# Reading an acidic loop: a nanobody against a bacterial toxin

The most distinctive residue at this site is an arginine. It sits on a strand of the toxin, close to a loop that carries a run of acids, so a binder here meets both signs of charge within a short distance. Around them lie leucines, valines and an isoleucine that offer greasy surface.

The target is a toxin from bacteria, and the chain shown may be one domain of it. The binder is a nanobody, a single antibody domain that grips mainly through three loops, CDR1 to CDR3. Numbering simply counts along each chain and follows no antibody scheme.

Target sequence: MKVHKSALKHGIPEEDSIYAATWALWIEDLDEDSPARQLRLGFDQSGRLLEIVLLVFDSGNELIIHSMKARPHMKNLLP

Starting binder: QVKLQESGGGLVQPGESLTLSCAVSVRGIRIDVLGWYRQAPGKQREMVASILSRGTTIYLDSVKGRFTVSRDNTKNTVKLQMNSLKPEDTAIYYCNAENLDEDEDDDYWGQGTQVTVSS

Modelled complex:
């Protein structure tokens, strides 16, 4: 799993984005296209909930393209 | 380009229903979330209801069970069915469209429609 530079613009450290995406509590495909685009919600190591968009390539490689502190209403997706 | 146009606002009495509609015109941009926000005078704008492209819905807790968001992909419309309206629901209601891998400042907004529930 790698982090694209576009995912750095909100100041989330690369390692925090990877951690939150790896242990995500919520994963949803945003469309049916390829590569797959996924919304993921997961906590970073500091306990912040992150709102992440991630690409899943046909090879199985994963690339985080967006990462930010989750907006308050996104918490309503969590079980 | 994304163009959003709301309709269906008005003045109603408590317990009555309204249906808001949003005409969505999208050109060259992927939209992941469509939904409704509201803002009352002196208050912050708040998400009321959203629907993701695959049908998952999110609701503000105070409207859950009373409001239903839906989309018609063939007509490019998003609707908000508002039942059991209360004076606390009085606000300007905005249609909103988002691409989740873009900045929040790049979200798209309608002009708003006034909903007034008399006390």

The arginine is Arg37 of the target, and the acids are Asp31, Glu32 and Asp33. In the starting model, the binder's Arg30 and Arg54 pair with the acids, while its Asp32 and Asp101 pair with Arg37. Everything here, structures and outcomes alike, is computed: each change in binding is a forecast that no experiment has tested.

Each round changes the current best design, called the template.

## Round 1: R30D and L100S

Flagging R30D with L100S: probably much looser than the template, which stays as it was. Arg30, in CDR1, forms salt bridges with the target's Asp31 and Asp33. Leu100, in CDR3, rests against Leu30 and Leu39. With both substitutions, the model finds no reliable placement for either side chain. A likely reason is that Asp30 sets acid against acid while Ser100 gives up greasy contact, though the pair can't be separated.

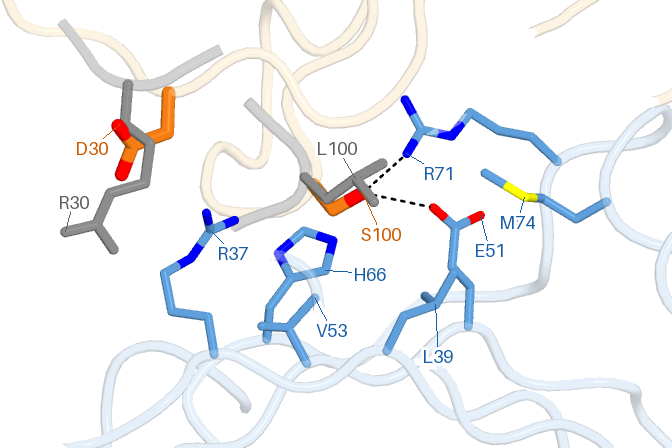
Close-up of R30D and L100S, old side chains gray, new ones orange, with target residues including Arg37, Leu39 and Arg71 in blue. Here and below, any dashes link polar atoms that lie close in one sampled model; the text counts only contacts that most of the models share.

## Round 2: N99R and D101S

Binding verdict, N99R and D101S in the binder: predicted to worsen, so the template is kept. Both positions are in CDR3. Asn99 only grazes the target's Arg37; Arg99 brings a second positive charge near it. Asp101 pairs with Arg37 and touches Val53 and Ile65, whereas Ser101 keeps only a backbone hydrogen bond to His66. Binder Arg30 also loses its contacts with Asp31 and Arg37. The lost acid at 101 may matter, but this round doesn't isolate it.

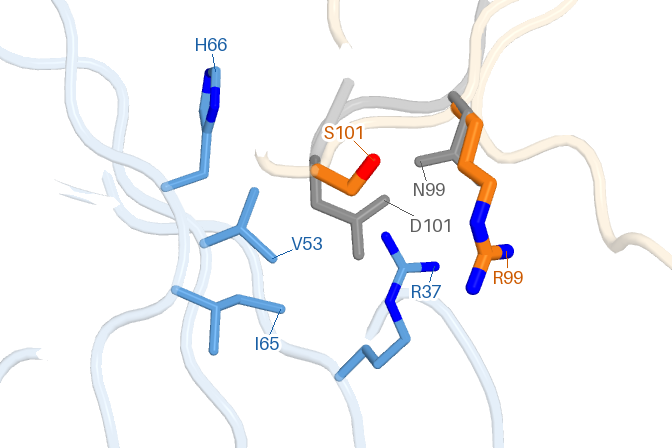
Close-up of N99R and D101S beside the target's Arg37, Val53, Ile65 and His66.

## Round 3: S53T

Annotation for S53T: predicted affinity-neutral, and the template carries on unchanged. Ser53, in CDR2, hydrogen-bonds to the backbone of the target's Leu30, and Thr53 does the same. The two side chains are both small and carry a hydroxyl, which probably explains why so little changes.

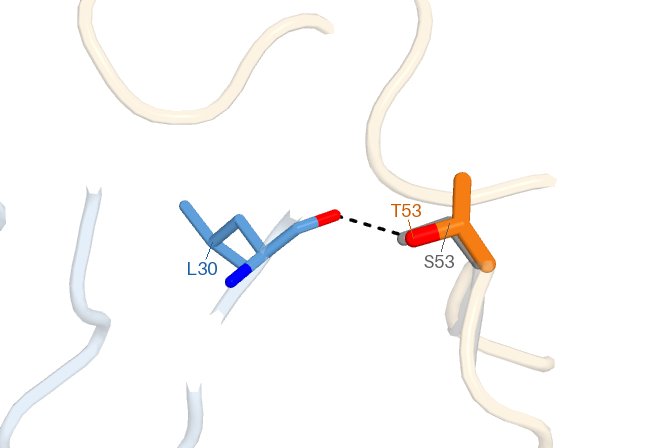
Close-up of S53T beside the target's Leu30.

## Round 4: L52W and D107V

L52W with D107V: predicted binding deteriorates sharply versus the template, which is retained. Leu52, in CDR2, lightly touches the target's Glu28 and Leu39. Asp107, in CDR3, has no steady contact with the target. Neither replacement settles into a dependable position in the model. Tryptophan is far bulkier than leucine and may not fit, but with two substitutions made together that remains a guess.

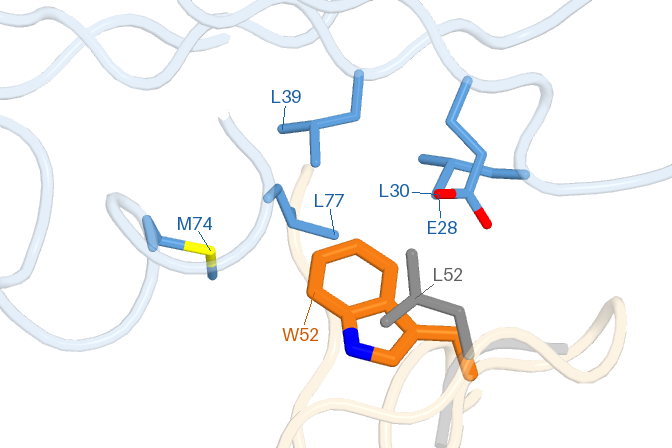
Close-up of L52W beside target residues including Glu28, Leu30 and Leu39.

## Round 5: S53R, T56P and D107N

Introducing S53R, T56P and D107N into the binder raises its predicted affinity for the target, and all three go into the new template. In CDR2, Arg53 replaces a hydrogen bond to Leu30's backbone with a salt bridge to the target's Glu32 and contact with Asp31. Pro56 keeps the contact with Trp26 but loses the hydrogen bond to Glu28. Residue 107 touches nothing steadily before or after. Neighboring Arg54 also gains a salt bridge with Glu28, while binder Asp103 loses its pairing with Lys9. Extra positive charge facing the acids is a plausible cause, though the three substitutions arrive together.

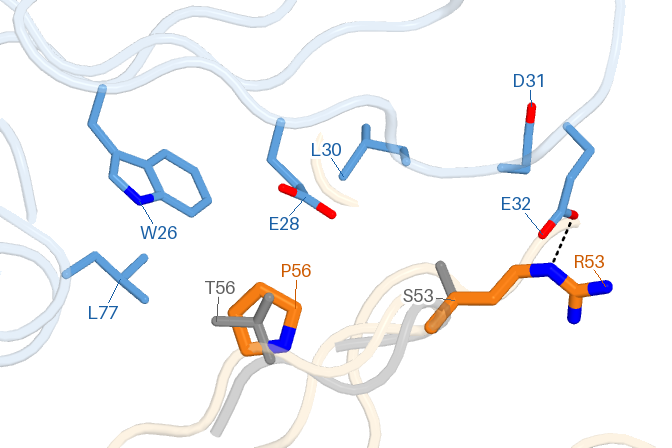
Close-up of S53R and T56P beside target residues including Trp26, Glu28, Asp31 and Glu32.

## Round 6: I58Y and N99D

Variant I58Y with N99D, judged against the target: a predicted loss in affinity, and the template stands. Ile58, in CDR2, rests on the target's His73 and Leu77; Tyr58 covers His73 and Asn76 instead. In CDR3, Asp99 gains a salt bridge with Arg37, where Asn99 made only slight contact. Binder Asp103 regains its pairing with Lys9, but Tyr59 loses a backbone hydrogen bond to Asn76. On balance these contacts don't explain the loss, and they show that a new salt bridge doesn't guarantee a better prediction.

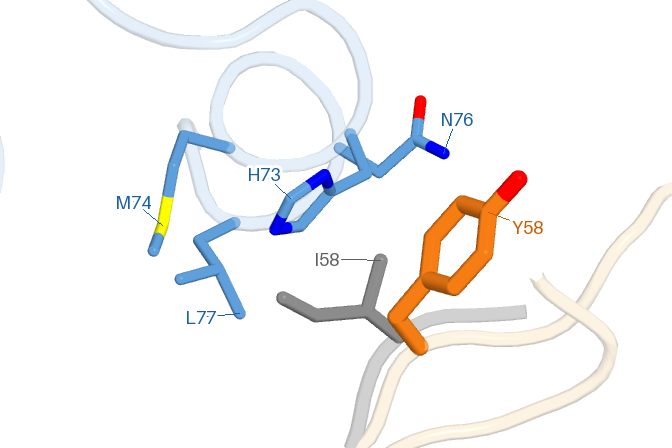
Close-up of I58Y beside the target's His73, Met74, Asn76 and Leu77.

## Round 7: D32N, Y59R and L100K

Flagging D32N, Y59R and L100K: probably much looser than the template, which remains in place. Asp32, in CDR1, pairs with the target's Arg37 and touches Leu30. Tyr59, in CDR2, makes a backbone hydrogen bond to Asn76, and Leu100 covers Leu30 and Leu39. None of the three new side chains finds a trustworthy position. Asn32 drops the charge that answers Arg37, and Lys100 puts a charge where leucine met leucines; either could contribute.

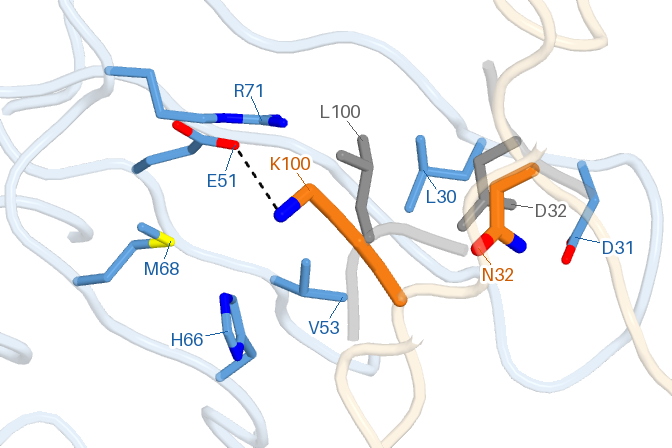
Close-up of D32N and L100K beside target residues including Leu30, Asp31, Glu51 and Arg71.

## Round 8: R30K and L100Y

Binding verdict, R30K and L100Y in the binder: predicted to improve, and both become part of the template. Lys30 keeps the salt bridges to the target's Asp31 and Asp33 and no longer crowds Arg37 with like charge. Tyr100 still covers Leu30 and Leu39, reaches Glu51, Val53 and His66 as well, and hydrogen-bonds to Glu51 and Arg71. Tyrosine's mix of aromatic ring and polar hydroxyl seems to suit this mixed patch, though the round doesn't separate it from R30K.

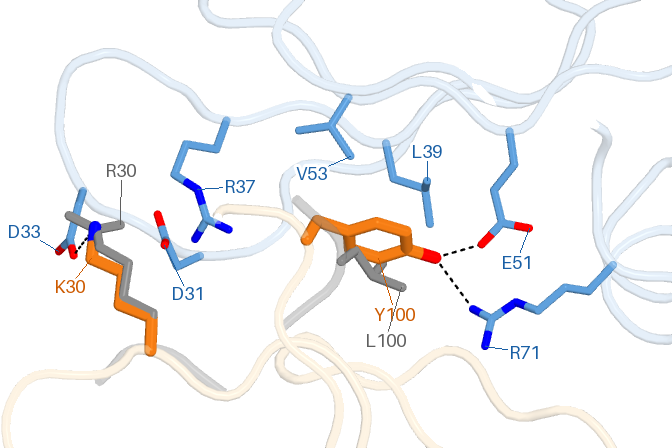
Close-up of R30K and L100Y beside target residues including Asp31, Asp33, Glu51 and Arg71.

## Round 9: D101E

Annotation for D101E: predicted affinity-neutral, so the template isn't altered. In the current model, CDR3's Asp101 just reaches the target's Ile65. The longer Glu101 touches Ile65 more fully and forms a salt bridge with Arg37, yet no gain is predicted. The contacts don't say why; binder Asp32 already pairs with Arg37, so a second acid there may add little.

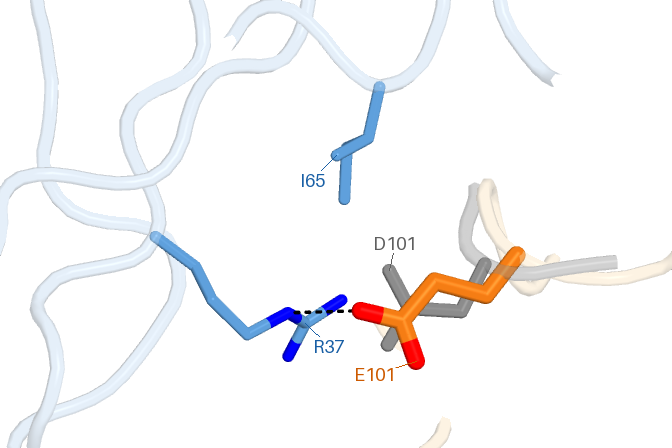
Close-up of D101E beside the target's Arg37 and Ile65.

## Round 10: Y100F

Y100F: predicted binding deteriorates versus the template, which keeps Tyr100. This substitution removes only the hydroxyl. The hydrogen bonds to the target's Glu51 and Arg71 disappear, and the ring now touches just Leu30 and Val53. Because this is a single substitution, it points to the hydroxyl as useful here: an aromatic ring alone doesn't appear to be enough.

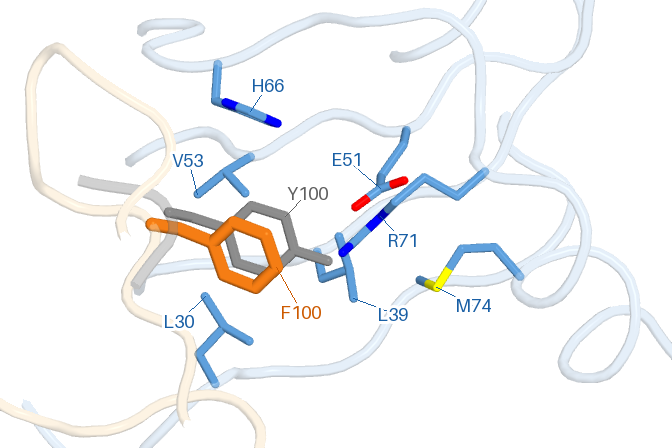
Close-up of Y100F beside target residues including Leu30, Glu51, Val53 and Arg71.

## Round 11: D103E

Introducing D103E into the binder keeps its predicted affinity for the target about level, and the template goes on as before. Asp103, in CDR3, makes only marginal contact with the target's Lys9, while Glu103 rests against it more fully. Both side chains are acidic, so the character of the contact hardly changes, which may be why the prediction doesn't either.

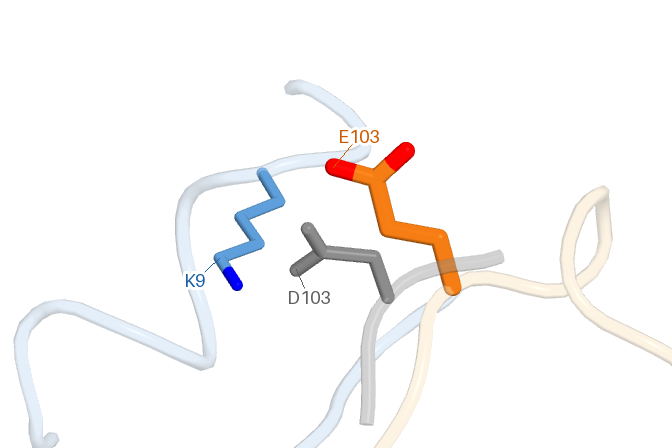
Close-up of D103E beside the target's Lys9.

## Round 12: D32L, E98R and Y100E

Variant D32L, E98R and Y100E, judged against the target: a large predicted loss in affinity, and the template holds. Asp32 pairs with the target's Arg37, Glu98 pairs with Arg71, and Tyr100 hydrogen-bonds to Glu51 and Arg71. All three replacements lack a convincing position in the model. Charge offers a likely reason: Leu32 abandons Arg37, Arg98 faces Arg71 with like charge, and Glu100 does the same to Glu51. Their shares can't be told apart.

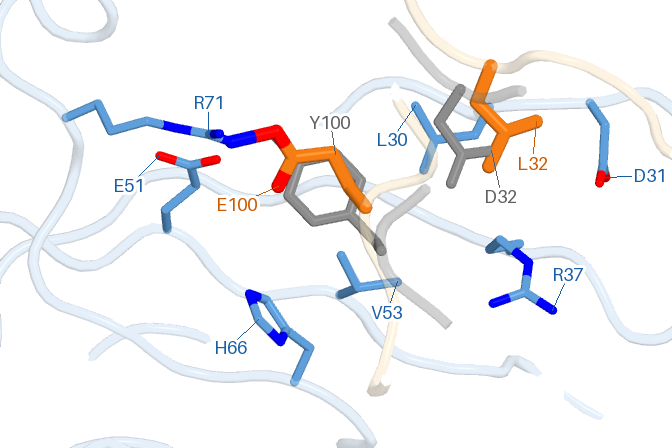
Close-up of D32L and Y100E beside target residues including Arg37, Glu51 and Arg71.

## Round 13: R53L and R54N

Flagging R53L with R54N: probably much looser than the template, which is kept. In CDR2, Arg53 rests on the target's Asp31, and Arg54 forms salt bridges with Glu28 and Glu32. Leu53 makes only faint contact with Leu30 and Asp31. Asn54 keeps hydrogen bonds to Glu28 and to Asp29's backbone, but no salt bridge. Removing two positive charges from an acidic surface is the probable cost.

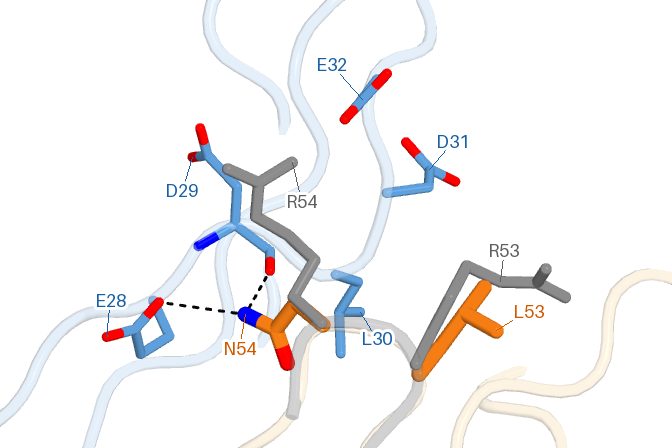
Close-up of R53L and R54N beside the target's Glu28, Asp29, Leu30, Asp31 and Glu32.

## Round 14: R53V

Binding verdict, R53V in the binder: predicted to worsen, so Arg53 stays in the template. Val53 loses the contact with the target's Asp31 and just brushes Leu30, while binder Ile58 lets go of Asn76. Here the position is tested alone, and the result suggests that a short, greasy side chain is a poor substitute for arginine beside these acids.

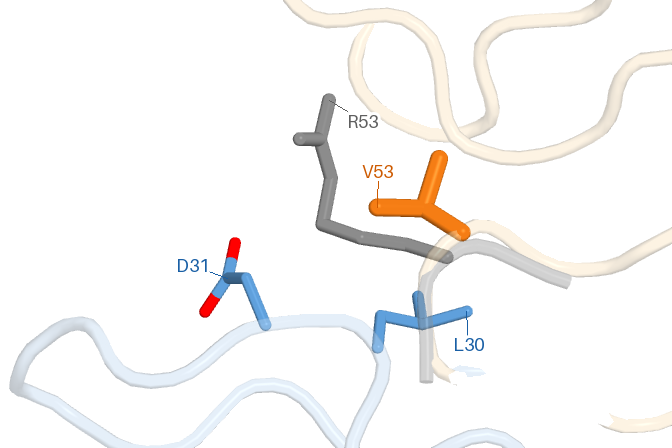
Close-up of R53V beside the target's Leu30 and Asp31.

## Round 15: N99R

Annotation for N99R: predicted affinity-enhancing, and Arg99 joins the template. Asn99 has no steady contact in the current model. Arg99 sits near the target's Arg37, a like charge that looks unfavorable. Elsewhere, though, binder Lys30 and Arg53 both gain salt bridges with Glu32. One cautious reading is that added positive charge suits the acidic loop at a distance; the direct contacts alone don't account for the gain. The same substitution accompanied a loss in round 2, but there it came with D101S and a different template.

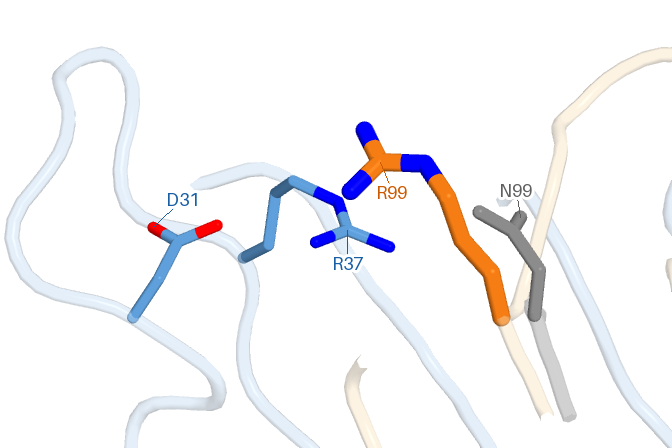
Close-up of N99R beside the target's Asp31 and Arg37.

## Round 16: Y59F

Y59F: predicted binding holds steady versus the template, which remains unchanged. Tyr59, in CDR2, offers the target's Asn76 a hydrogen bond from its backbone. In the Phe59 model that bond is gone and only a faint touch remains, yet the forecast barely moves. This contact probably contributes little.

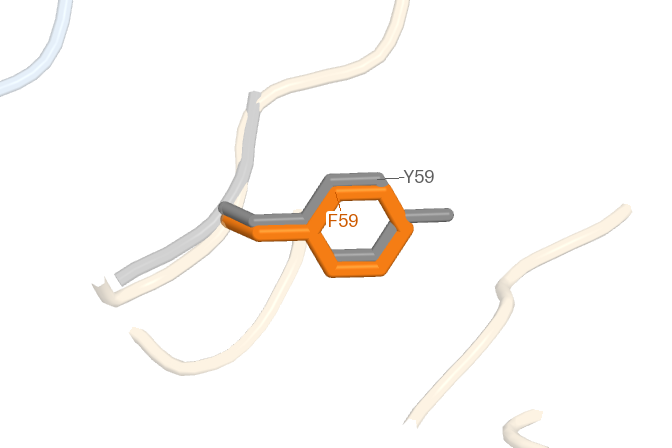
Close-up of Y59F, with no target residue close enough to be drawn.

## The design that emerges

Final binder: QVKLQESGGGLVQPGESLTLSCAVSVRGIKIDVLGWYRQAPGKQREMVASILRRGPTIYLDSVKGRFTVSRDNTKNTVKLQMNSLKPEDTAIYYCNAERYDEDEDDNYWGQGTQVTVSS

The best design overall is the template from round 15, carrying R30K, S53R, T56P, N99R, L100Y and D107N. It is predicted to bind far better than the starting design, with a confidently modelled interface.

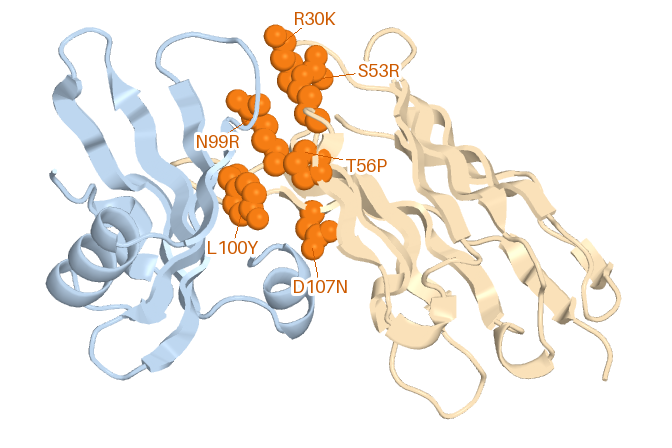
The whole final complex, target pale blue and binder pale orange, with the side chains that differ from the start shown as orange spheres.

## What this target wants from a binder

The predictions favor positive charge facing the target's acidic stretch from Glu28 to Asp33. Position 53 gives the clearest case: arginine does better than valine when tested alone. Arg54 and a positive residue at 30 fit the same pattern, though they were changed only alongside other positions. Arg99 also helps in the final setting, for reasons its own contacts leave open.

Position 100 wants a side chain that is both aromatic and polar. Tyrosine can cover Leu30, Leu39 and Val53 while hydrogen-bonding to Glu51 and Arg71, and losing its hydroxyl carries a predicted cost. Serine, lysine and glutamate there all appeared in failing combinations, so the case against each is suggestive only.

Acids are best kept opposite the target's basic residues: Asp32 toward Arg37 and Glu98 toward Arg71. Both were altered only in groups, so their individual worth is uncertain. Ile58 covers His73 and Leu77, and its one replacement, also made in company, did worse.

Some positions look tolerant. Asp or Glu serves at 101 and 103, and Tyr or Phe at 59. What to avoid is placing acid against the acidic loop, stripping arginines from CDR2, or counting salt bridges as if each must help: Asp99 and Glu101 both gained one with Arg37, and neither design was predicted to improve.